# Changing a minibinder against an MmcQ/YjbR family protein

The target is an MmcQ/YjbR family DNA-binding protein from Eubacteriales.

Target sequence: MNRYPWLDGYLMDRPGAEQDYKLEWQWQRYLVRGRMFAAVCTPGAEHKLHAGRTMIILKCDPRLAEAFRAQYPDVVPGFYSDKKTWNSVYLDGQVPDQILRDMCDMSYALVTAKLTKTVRRELGLIP

Starting binder, 63 residues: QHIDFTGLPTASPAKLREVVRQVIEQLARLPGPSEEELARDRRRWLRRGEDEDGMYDPAAPYQ

In silico complex, binder last:
């Protein structure tokens, strides 16, 4: 029930993107130089608010995080993360493709901004 | 360059998308952290039980 079949490819097209799967949690993680910029998971029944709904967890500028949640019911505070800087997006929901792409771009940019200039140049993110 | 964050919860989708674009552009211009800043932030985050980006370990016990 993923309404965004383009999502995996979009994330993996980011410079330096790698993925792994945390078997213990059943999380698909997307990382750049060891820093997670996205995770896809389906919370179990013990997590009543999210149980059974697949979501992507994305980092967001805290000034934008509230706006996304206010405008899109399927954007909620991030699962197992700092709620000021991470949002979850239900992948069976109604967030427009363009908005979800923007949220992916924001997450990648925030995470890579914490890399040194040398590493960002190696990745081709800055001149 | 000033980014206008006012009224975002009720802004048009076009405004929201433009602000996202502006924030990404601004982030690309930042010099990034020094190695010293990274080490200091890492120590601070480790004391809070989360990684440098604010993600909690789901496997960690709910102590």
């Amino acid at each position: 029930m993923n309404r965004y079949p383009w999502l995996d490819g979009y994330l993996m097209d980011r410079p330096g993107a790698e993925q792994d799967y945390k078997l213990e949690w059943q999380w698909q993680r997307y990382l750049v130089r060891g820093r997670m910029f996205a995770a896809v998971c389906t919370p179990g029944a013990e997590h009543k608010l999210h149980a059974g709904r697949t979501m992507i967890i994305l980092k967001c500028d805290p000034r934008l995080a509230e706006a996304f949640r206010a405008q899109y019911p399927d954007v909620v505070p991030g699962f197992y993360s700092d709620k000021k800087t991470w949002n979850s997006v239900y992948l069976d929901g109604q967030v427009p493709d363009q908005i979800l792409r923007d949220m992916c771009d924001m997450s990648y940019a925030l995470v890579t901004a914490k890399l040194t200039k040398t590493v960002r140049r190696e990745l081709g993110l800055i001149p | 360059q000033h980014i206008d964050f006012t009224g975002l919860p009720t802004a048009s989708p076009a405004k929201l998308r433009e602000v996202v674009r502006q924030v990404i552009e601004q982030l690309a211009r930042l010099p990034g952290p020094s190695e010293e800043e990274l080490a200091r932030d890492r120590r601070r985050w480790l004391r809070r039980g989360e990684d440098e980006d604010g993600m909690y370990d789901p496997a960690a016990p709910y102590q």

The site spans a helical face, including target L64, F68 and M106, and a patch of strands and loops around target W25, W27, M36 and Y80. The binder's first helix lies along the helical face, while its loop around positions 53–56 meets the patch.

All structures and binding outcomes here are computed predictions, not measurements. Each trial alters the baseline, the best design so far. Changed residues are always the binder's, and the partners they touch are the target's.

## Trial 1: P9K+M55F

Loop residue P9 grazes target A67, A70 and Q71, while M55 rests against W27, M36, S81 and W86. How would P9K+M55F change the interaction?

Prediction: It likely wouldn't change it, so the baseline stays. K9 forms a salt bridge with target E66, and F55 trades W86 for I57. These contacts seem to bring no net benefit.

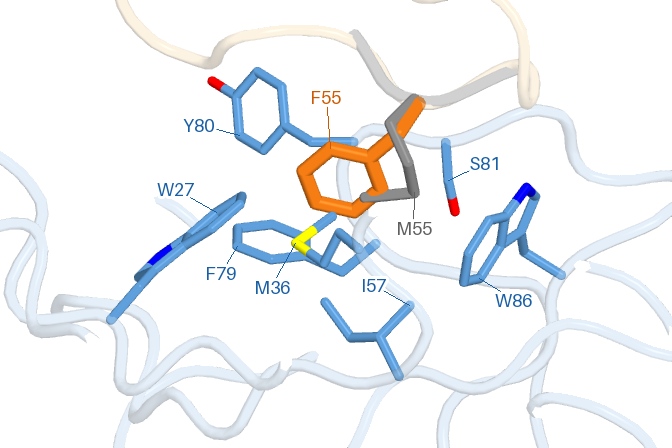
M55F near target W27, M36 and W86, with the old side chain gray, the new one orange and target residues blue. Each close-up shows one of several predicted models, with close polar atoms joined by dashes; only those that persist from model to model count as bonds in the text.

## Trial 2: L8Y+I24A

Loop residue L8 touches target A67 and Q71, and I24, on the first helix, contacts D105, M106 and A109. Is L8Y+I24A likely to strengthen binding?

Prediction: No, it probably weakens it greatly. The variant cannot be placed reliably, so no contacts explain the loss.

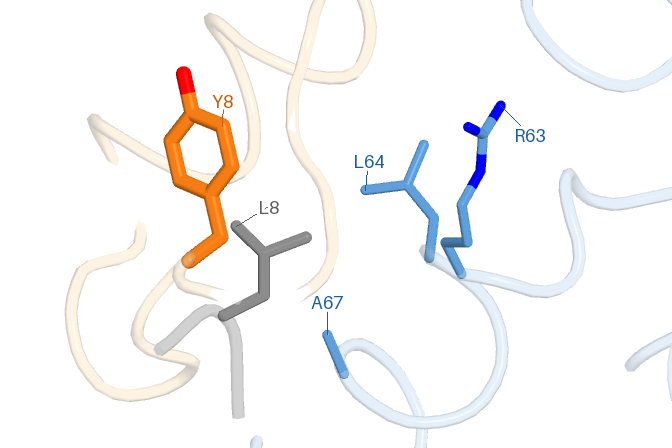
L8Y, overlaid on the earlier pose, beside target R63, L64 and A67.

## Trial 3: L16P+M55K

L16, on the first helix, touches target F68, and M55 sits among W27, M36 and W86. Is L16P+M55K predicted to bind more strongly?

Prediction: No, it appears to bind far more weakly. The binder shifts, P16 touches F68 and Q71, and K55 finds no lasting partner. Proline may disturb the helix, and a charge probably suits the hydrophobic patch poorly.

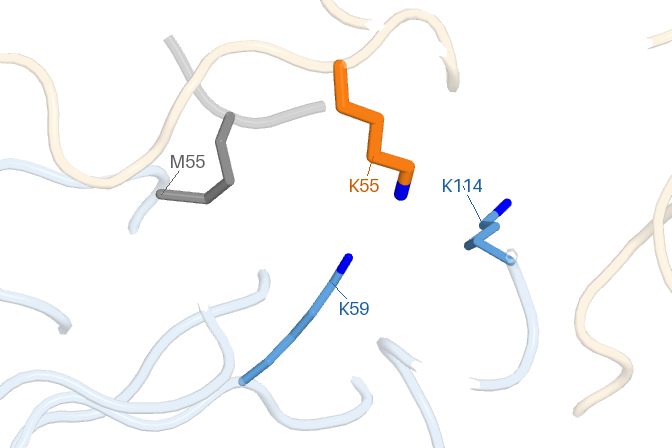
M55K, with the old binder overlaid on the new pose, and target K59 and K114.

## Trial 4: L8Y+P58V

L8 lies against target A67, and P58, on the third helix, meets W25, W27 and Y80. How would L8Y+P58V change the interaction?

Prediction: It would weaken it. Y8 hydrogen-bonds to the backbone of E66 and A67, but V58 only brushes W25. Losing proline's fit against the aromatic rings may outweigh the new bonds.

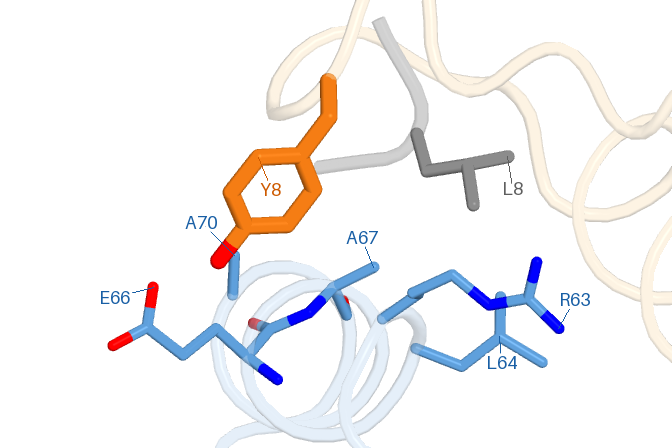
L8Y beside target E66 and A67.

## Trial 5: F5L+R17I

Loop residue F5 touches target R63, while R17, on the first helix, contacts Q98 and forms a salt bridge with D102. Is F5L+R17I likely to strengthen binding?

Prediction: No, it probably weakens it. L5 keeps the R63 contact. I17 touches I99 and D102 but cannot pair charges, a plausible cost.

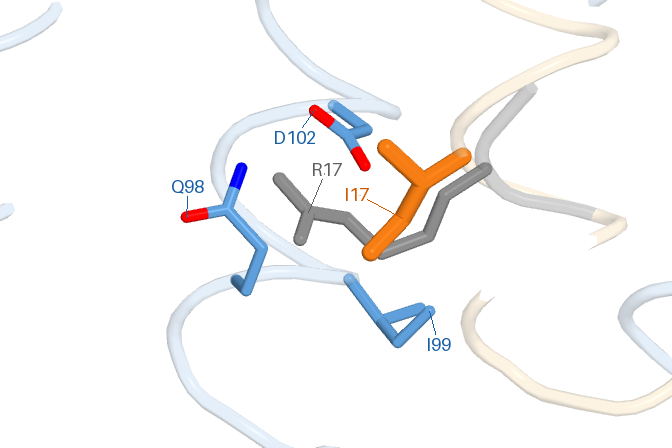
R17I beside target Q98, I99 and D102.

## Trial 6: V23I+L30P

V23, on the first helix, touches target M106, and the loop backbone at L30 hydrogen-bonds to R120. Is V23I+L30P predicted to bind more strongly?

Prediction: No, it appears to bind more weakly. I23 meets target D61 and L64 instead, and P30 trades the hydrogen bond for contact with P127. Binder P33 also leaves K114, suggesting a disturbed loop.

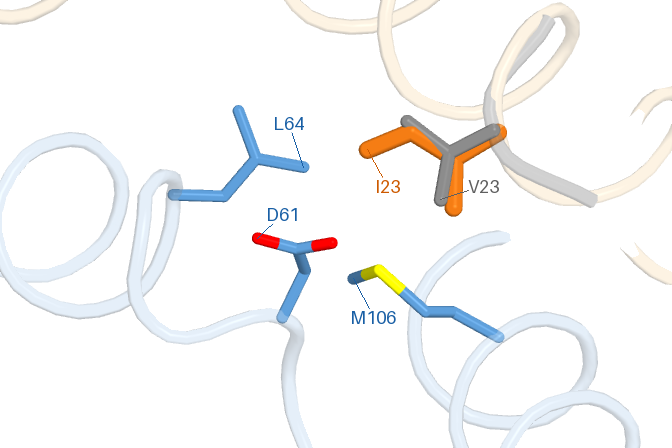
V23I among target D61, L64 and M106.

## Trial 7: F5L+L27G

F5 touches target R63, and L27, on the first helix, nestles against A109, L110 and A113. How would F5L+L27G change the interaction?

Prediction: It would weaken it greatly. L5 still reaches R63, but G27 makes almost no contact. Glycine removes a hydrophobic anchor and may loosen the helix, though its effect is not isolated.

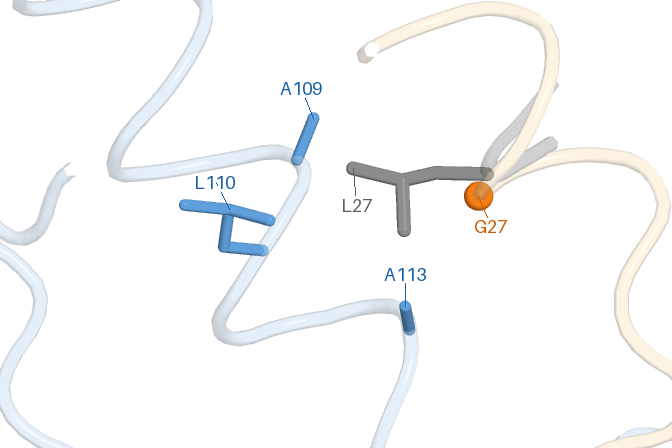
L27G facing target A109, L110 and A113.

## Trial 8: E52Q+P61H

Loop residue E52 grazes target R35, and P61, on the third helix, has no consistent partner. Is E52Q+P61H likely to strengthen binding?

Prediction: Yes, likely, and both changes enter the baseline. Q52 lies against R35 and M36 and hydrogen-bonds to the M36 backbone, while H61 touches Y80. Unlike glutamate, glutamine can donate a side-chain hydrogen bond, which may contribute.

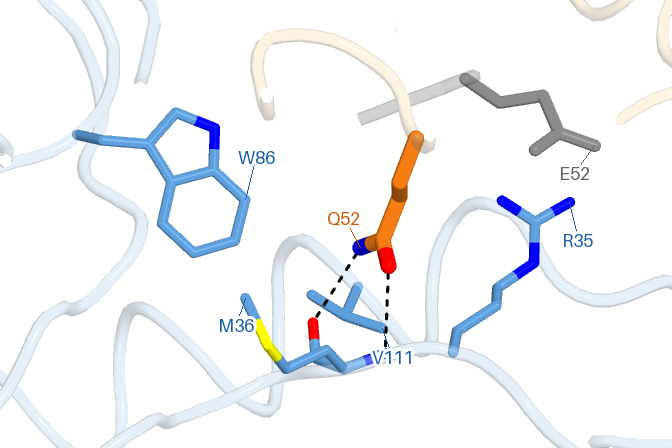
E52Q beside target R35 and M36.

## Trial 9: L38V+D41E+M55I

On the second helix, L38 skims target R35, K114 and T116, and D41 pairs with K114. M55 contacts W27, M36, S81 and W86. Is L38V+D41E+M55I predicted to bind more strongly?

Prediction: Yes, it appears to, and all three changes carry forward. V38 stays peripheral, E41 moves its salt bridge to R35, and I55 trades S81 for W25. Glutamate's longer reach or isoleucine's branched shape could be responsible.

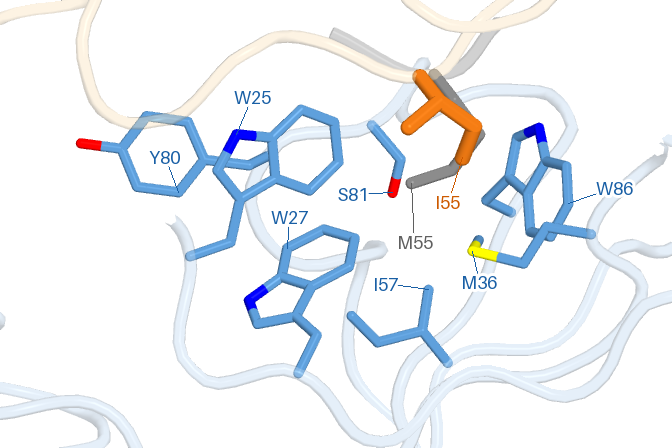
M55I among target W25, W27, M36 and W86.

## Trial 10: R17P+E35P

R17 touches target Q98 and I99 and pairs with D102, while E35, on the second helix, touches T116. How would R17P+E35P change the interaction?

Prediction: It would weaken it. P35 retains T116, but P17 keeps only I99. The missing salt bridge and helix strain from proline are plausible causes.

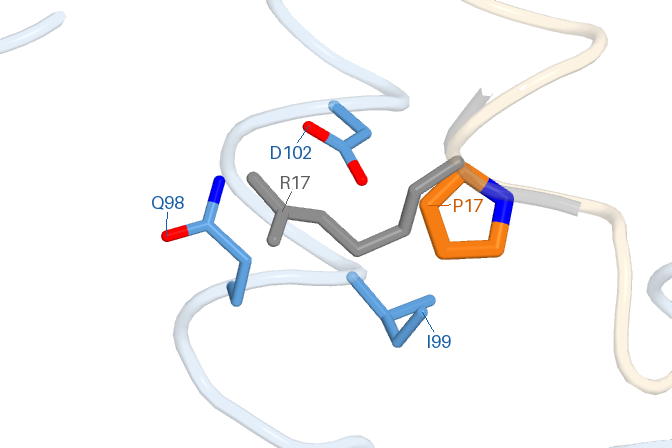
R17P beside target Q98, I99 and D102.

## Trial 11: Q52E+I55F+P58A

Q52 bonds to the target's M36 backbone, I55 contacts W25, W27, M36 and W86, and P58 meets W25 and Y80. Is Q52E+I55F+P58A likely to strengthen binding?

Prediction: No, it probably weakens it. E52 swaps the backbone bond for a salt bridge with R35, F55 trades W25 for S81, and A58 scarcely reaches its partners. The charge pair apparently cannot offset these losses.

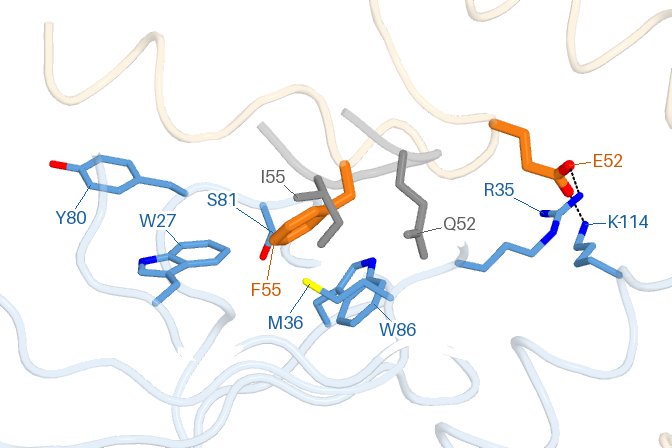
I55F and Q52E with target W27, R35, M36 and W86.

## Trial 12: Q52E+I55F

Q52 touches target R35 and M36, and I55 sits among the tryptophans. With binder P58 retained, is Q52E+I55F predicted to bind more strongly?

Prediction: No, it appears to bind more weakly. F55 touches more residues, but E52 bonds to R35's backbone instead of M36's, and binder G54 and D57 lose hydrogen bonds to D82 and W25. The pair may distort the loop.

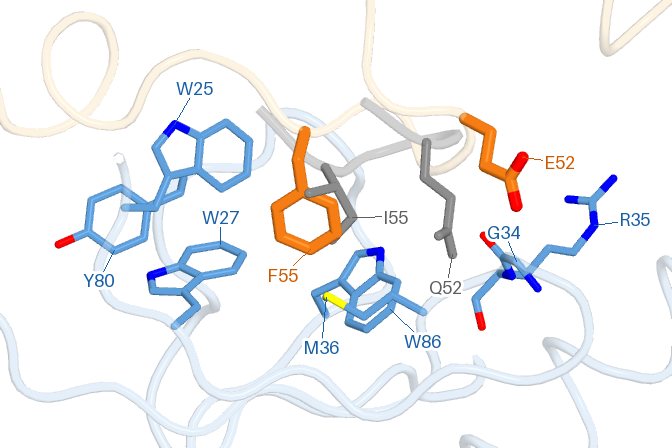
I55F and Q52E with target W25, R35, M36 and Y80.

## Trial 13: P33L+G54A

In the loops, P33 touches target K114 and L115, and G54 shares a backbone hydrogen bond with D82. How would P33L+G54A change the interaction?

Prediction: It would weaken it. L33 adds backbone bonds to L115 and K117, and A54 keeps its bond. However, binder L8, V23 and L27 each lose a contact, suggesting a poorer fit along the helical face.

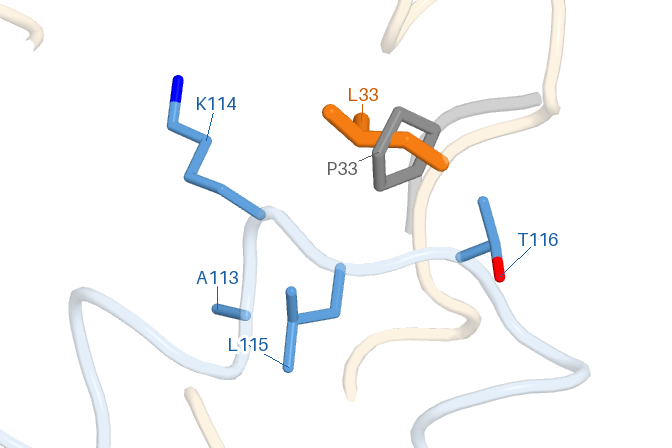
P33L beside target K114 and L115.

## Trial 14: P9A+V20A

P9 touches target A67, and V20, on the first helix, contacts L64, F68, D102 and M106. Is P9A+V20A likely to strengthen binding?

Prediction: No, it is probably neutral, and the baseline stays. Both alanines make only faint contact. New packing by binder F5 and L16 may compensate.

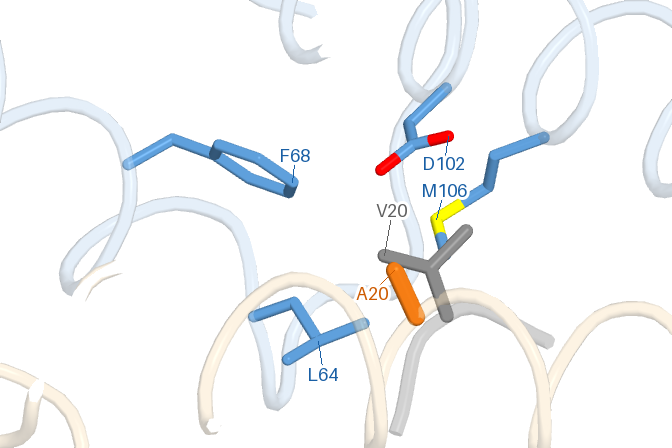
V20A facing target L64, F68 and M106.

## Trial 15: V20Y+D57V

V20 sits against target L64, F68, D102 and M106, while loop residue D57 hydrogen-bonds to W25. Is V20Y+D57V predicted to bind more strongly?

Prediction: No, it appears to bind more weakly. Y20 adds M103, but V57 leaves W25 and only skims Y80. The lost hydrogen bond or crowding by tyrosine could explain this.

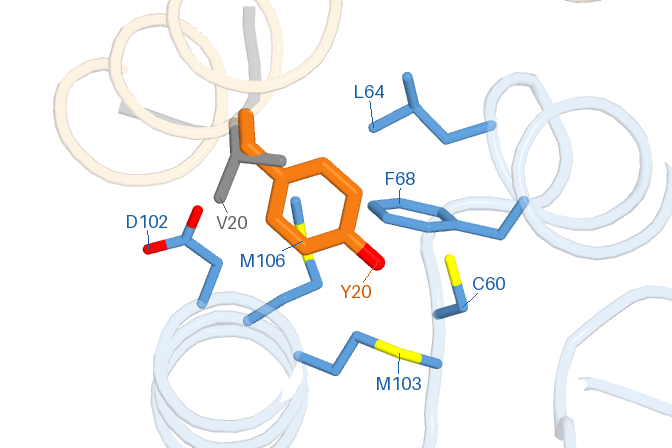
V20Y among target L64, F68, M103 and M106.

## Trial 16: A11L+P31R+Y56L

Loop residues A11, P31 and Y56 bond through their backbones to target Q71, R120 and Y80 respectively, and Y56 also touches S81 and D82. How would A11L+P31R+Y56L change the interaction?

Prediction: It would weaken it. R31 and L56 keep their bonds, but L11 loses its own, and L56 touches only Y80. Tyrosine's broad ring may cover this target loop better.

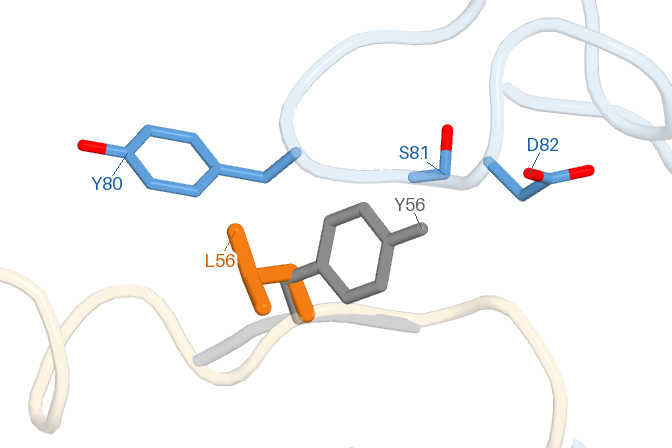
Y56L beside target Y80, S81 and D82.

## Trial 17: G32A+D51V

In the loops, G32 grazes target A113 and R120, while D51 touches W25 and pairs with R29. Is G32A+D51V likely to strengthen binding?

Prediction: Yes, likely, and the variant becomes the baseline. A32 meets K117, V51 keeps W25 without the salt bridge, and binder D53 regains a backbone hydrogen bond to W86. Small nonpolar groups may suit lysine's hydrocarbon stem and tryptophan's ring.

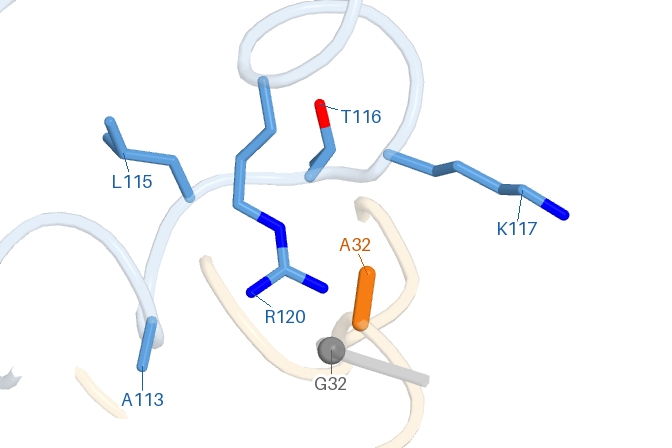
G32A near target A113, K117 and R120.

## Trial 18: V20A+I24R

V20 contacts target L64, F68, D102 and M106, and I24 meets D105, M106 and A109. Is V20A+I24R predicted to bind more strongly?

Prediction: No, it appears comparable and is not kept. A20 loses most of its packing, while R24 retains D105 and M106. Added contacts from binder F5, L16 and V23 may make up the difference.

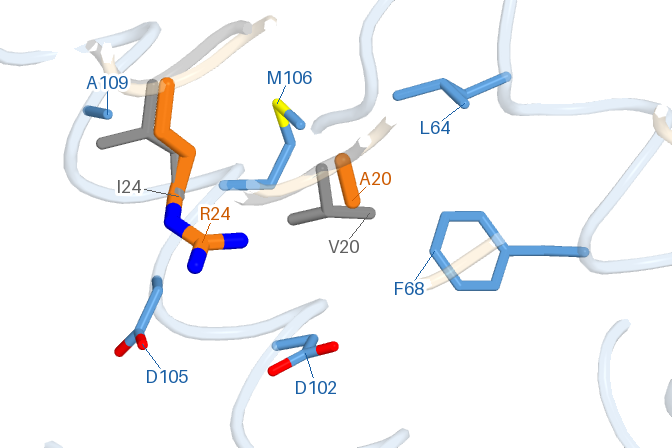
I24R and V20A facing target L64, F68, D105 and M106.

## Trial 19: P9K+I24R

P9 rests on target A67, and I24 on D105, M106 and A109. How would P9K+I24R change the interaction?

Prediction: It likely wouldn't change it, so the baseline stays. K9 and R24 form salt bridges with E66 and D105 respectively, perhaps only repaying the cost of taking those charges out of water.

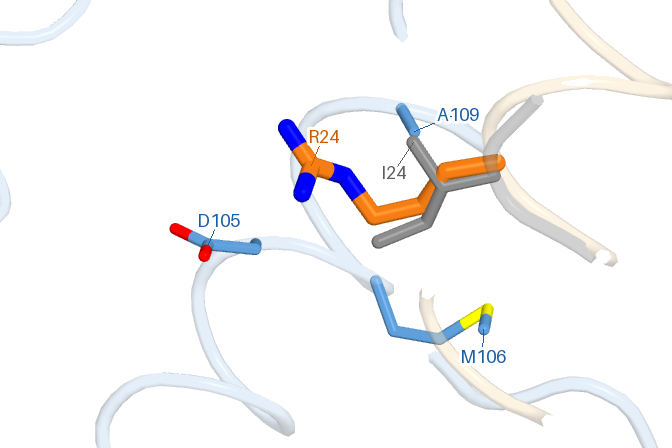
I24R beside target D105, M106 and A109.

## What does this target want from a binder?

The best design carries G32A+L38V+D41E+D51V+E52Q+M55I+P61H. Its interface is modelled confidently, and its predicted binding is far better than the starting design's.

Final sequence: QHIDFTGLPTASPAKLREVVRQVIEQLARLPAPSEEEVARERRRWLRRGEVQDGIYDPAAHYQ

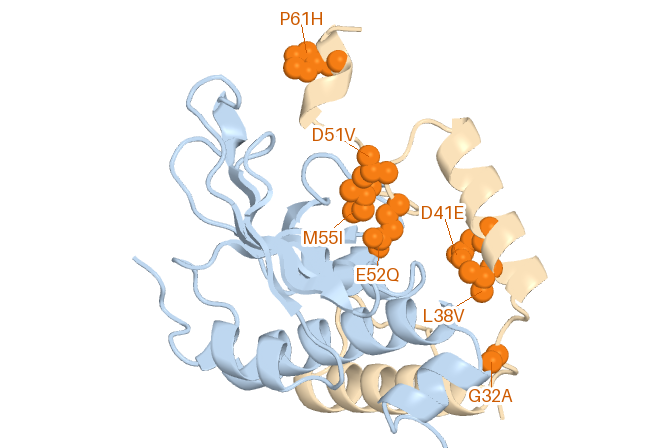
The final complex, with the target pale blue, the binder pale orange and changed side chains as orange spheres.

Because changes come in groups, preferences at single positions are inferences. Along the helical face, the predictions favor an unbroken binder helix, with hydrophobic L16 and L27 against target F68 and L110, and positive R17 beside target D102. Binder position 20 tolerates alanine, and position 24 tolerates arginine.

At the aromatic patch, they favor an amide at binder position 52 for the target's M36 backbone, a hydrophobic residue such as isoleucine at 55, rings at 56 and 58, and a hydrogen-bond acceptor at 57. Small nonpolar residues at 32 and 51 and glutamate at 41 also accompany predicted gains.

The predictions argue against proline at binder positions 16 or 17, glycine at 27 and lysine at 55. Extra salt bridges or contacts appear to offer little when they displace existing packing and hydrogen bonds.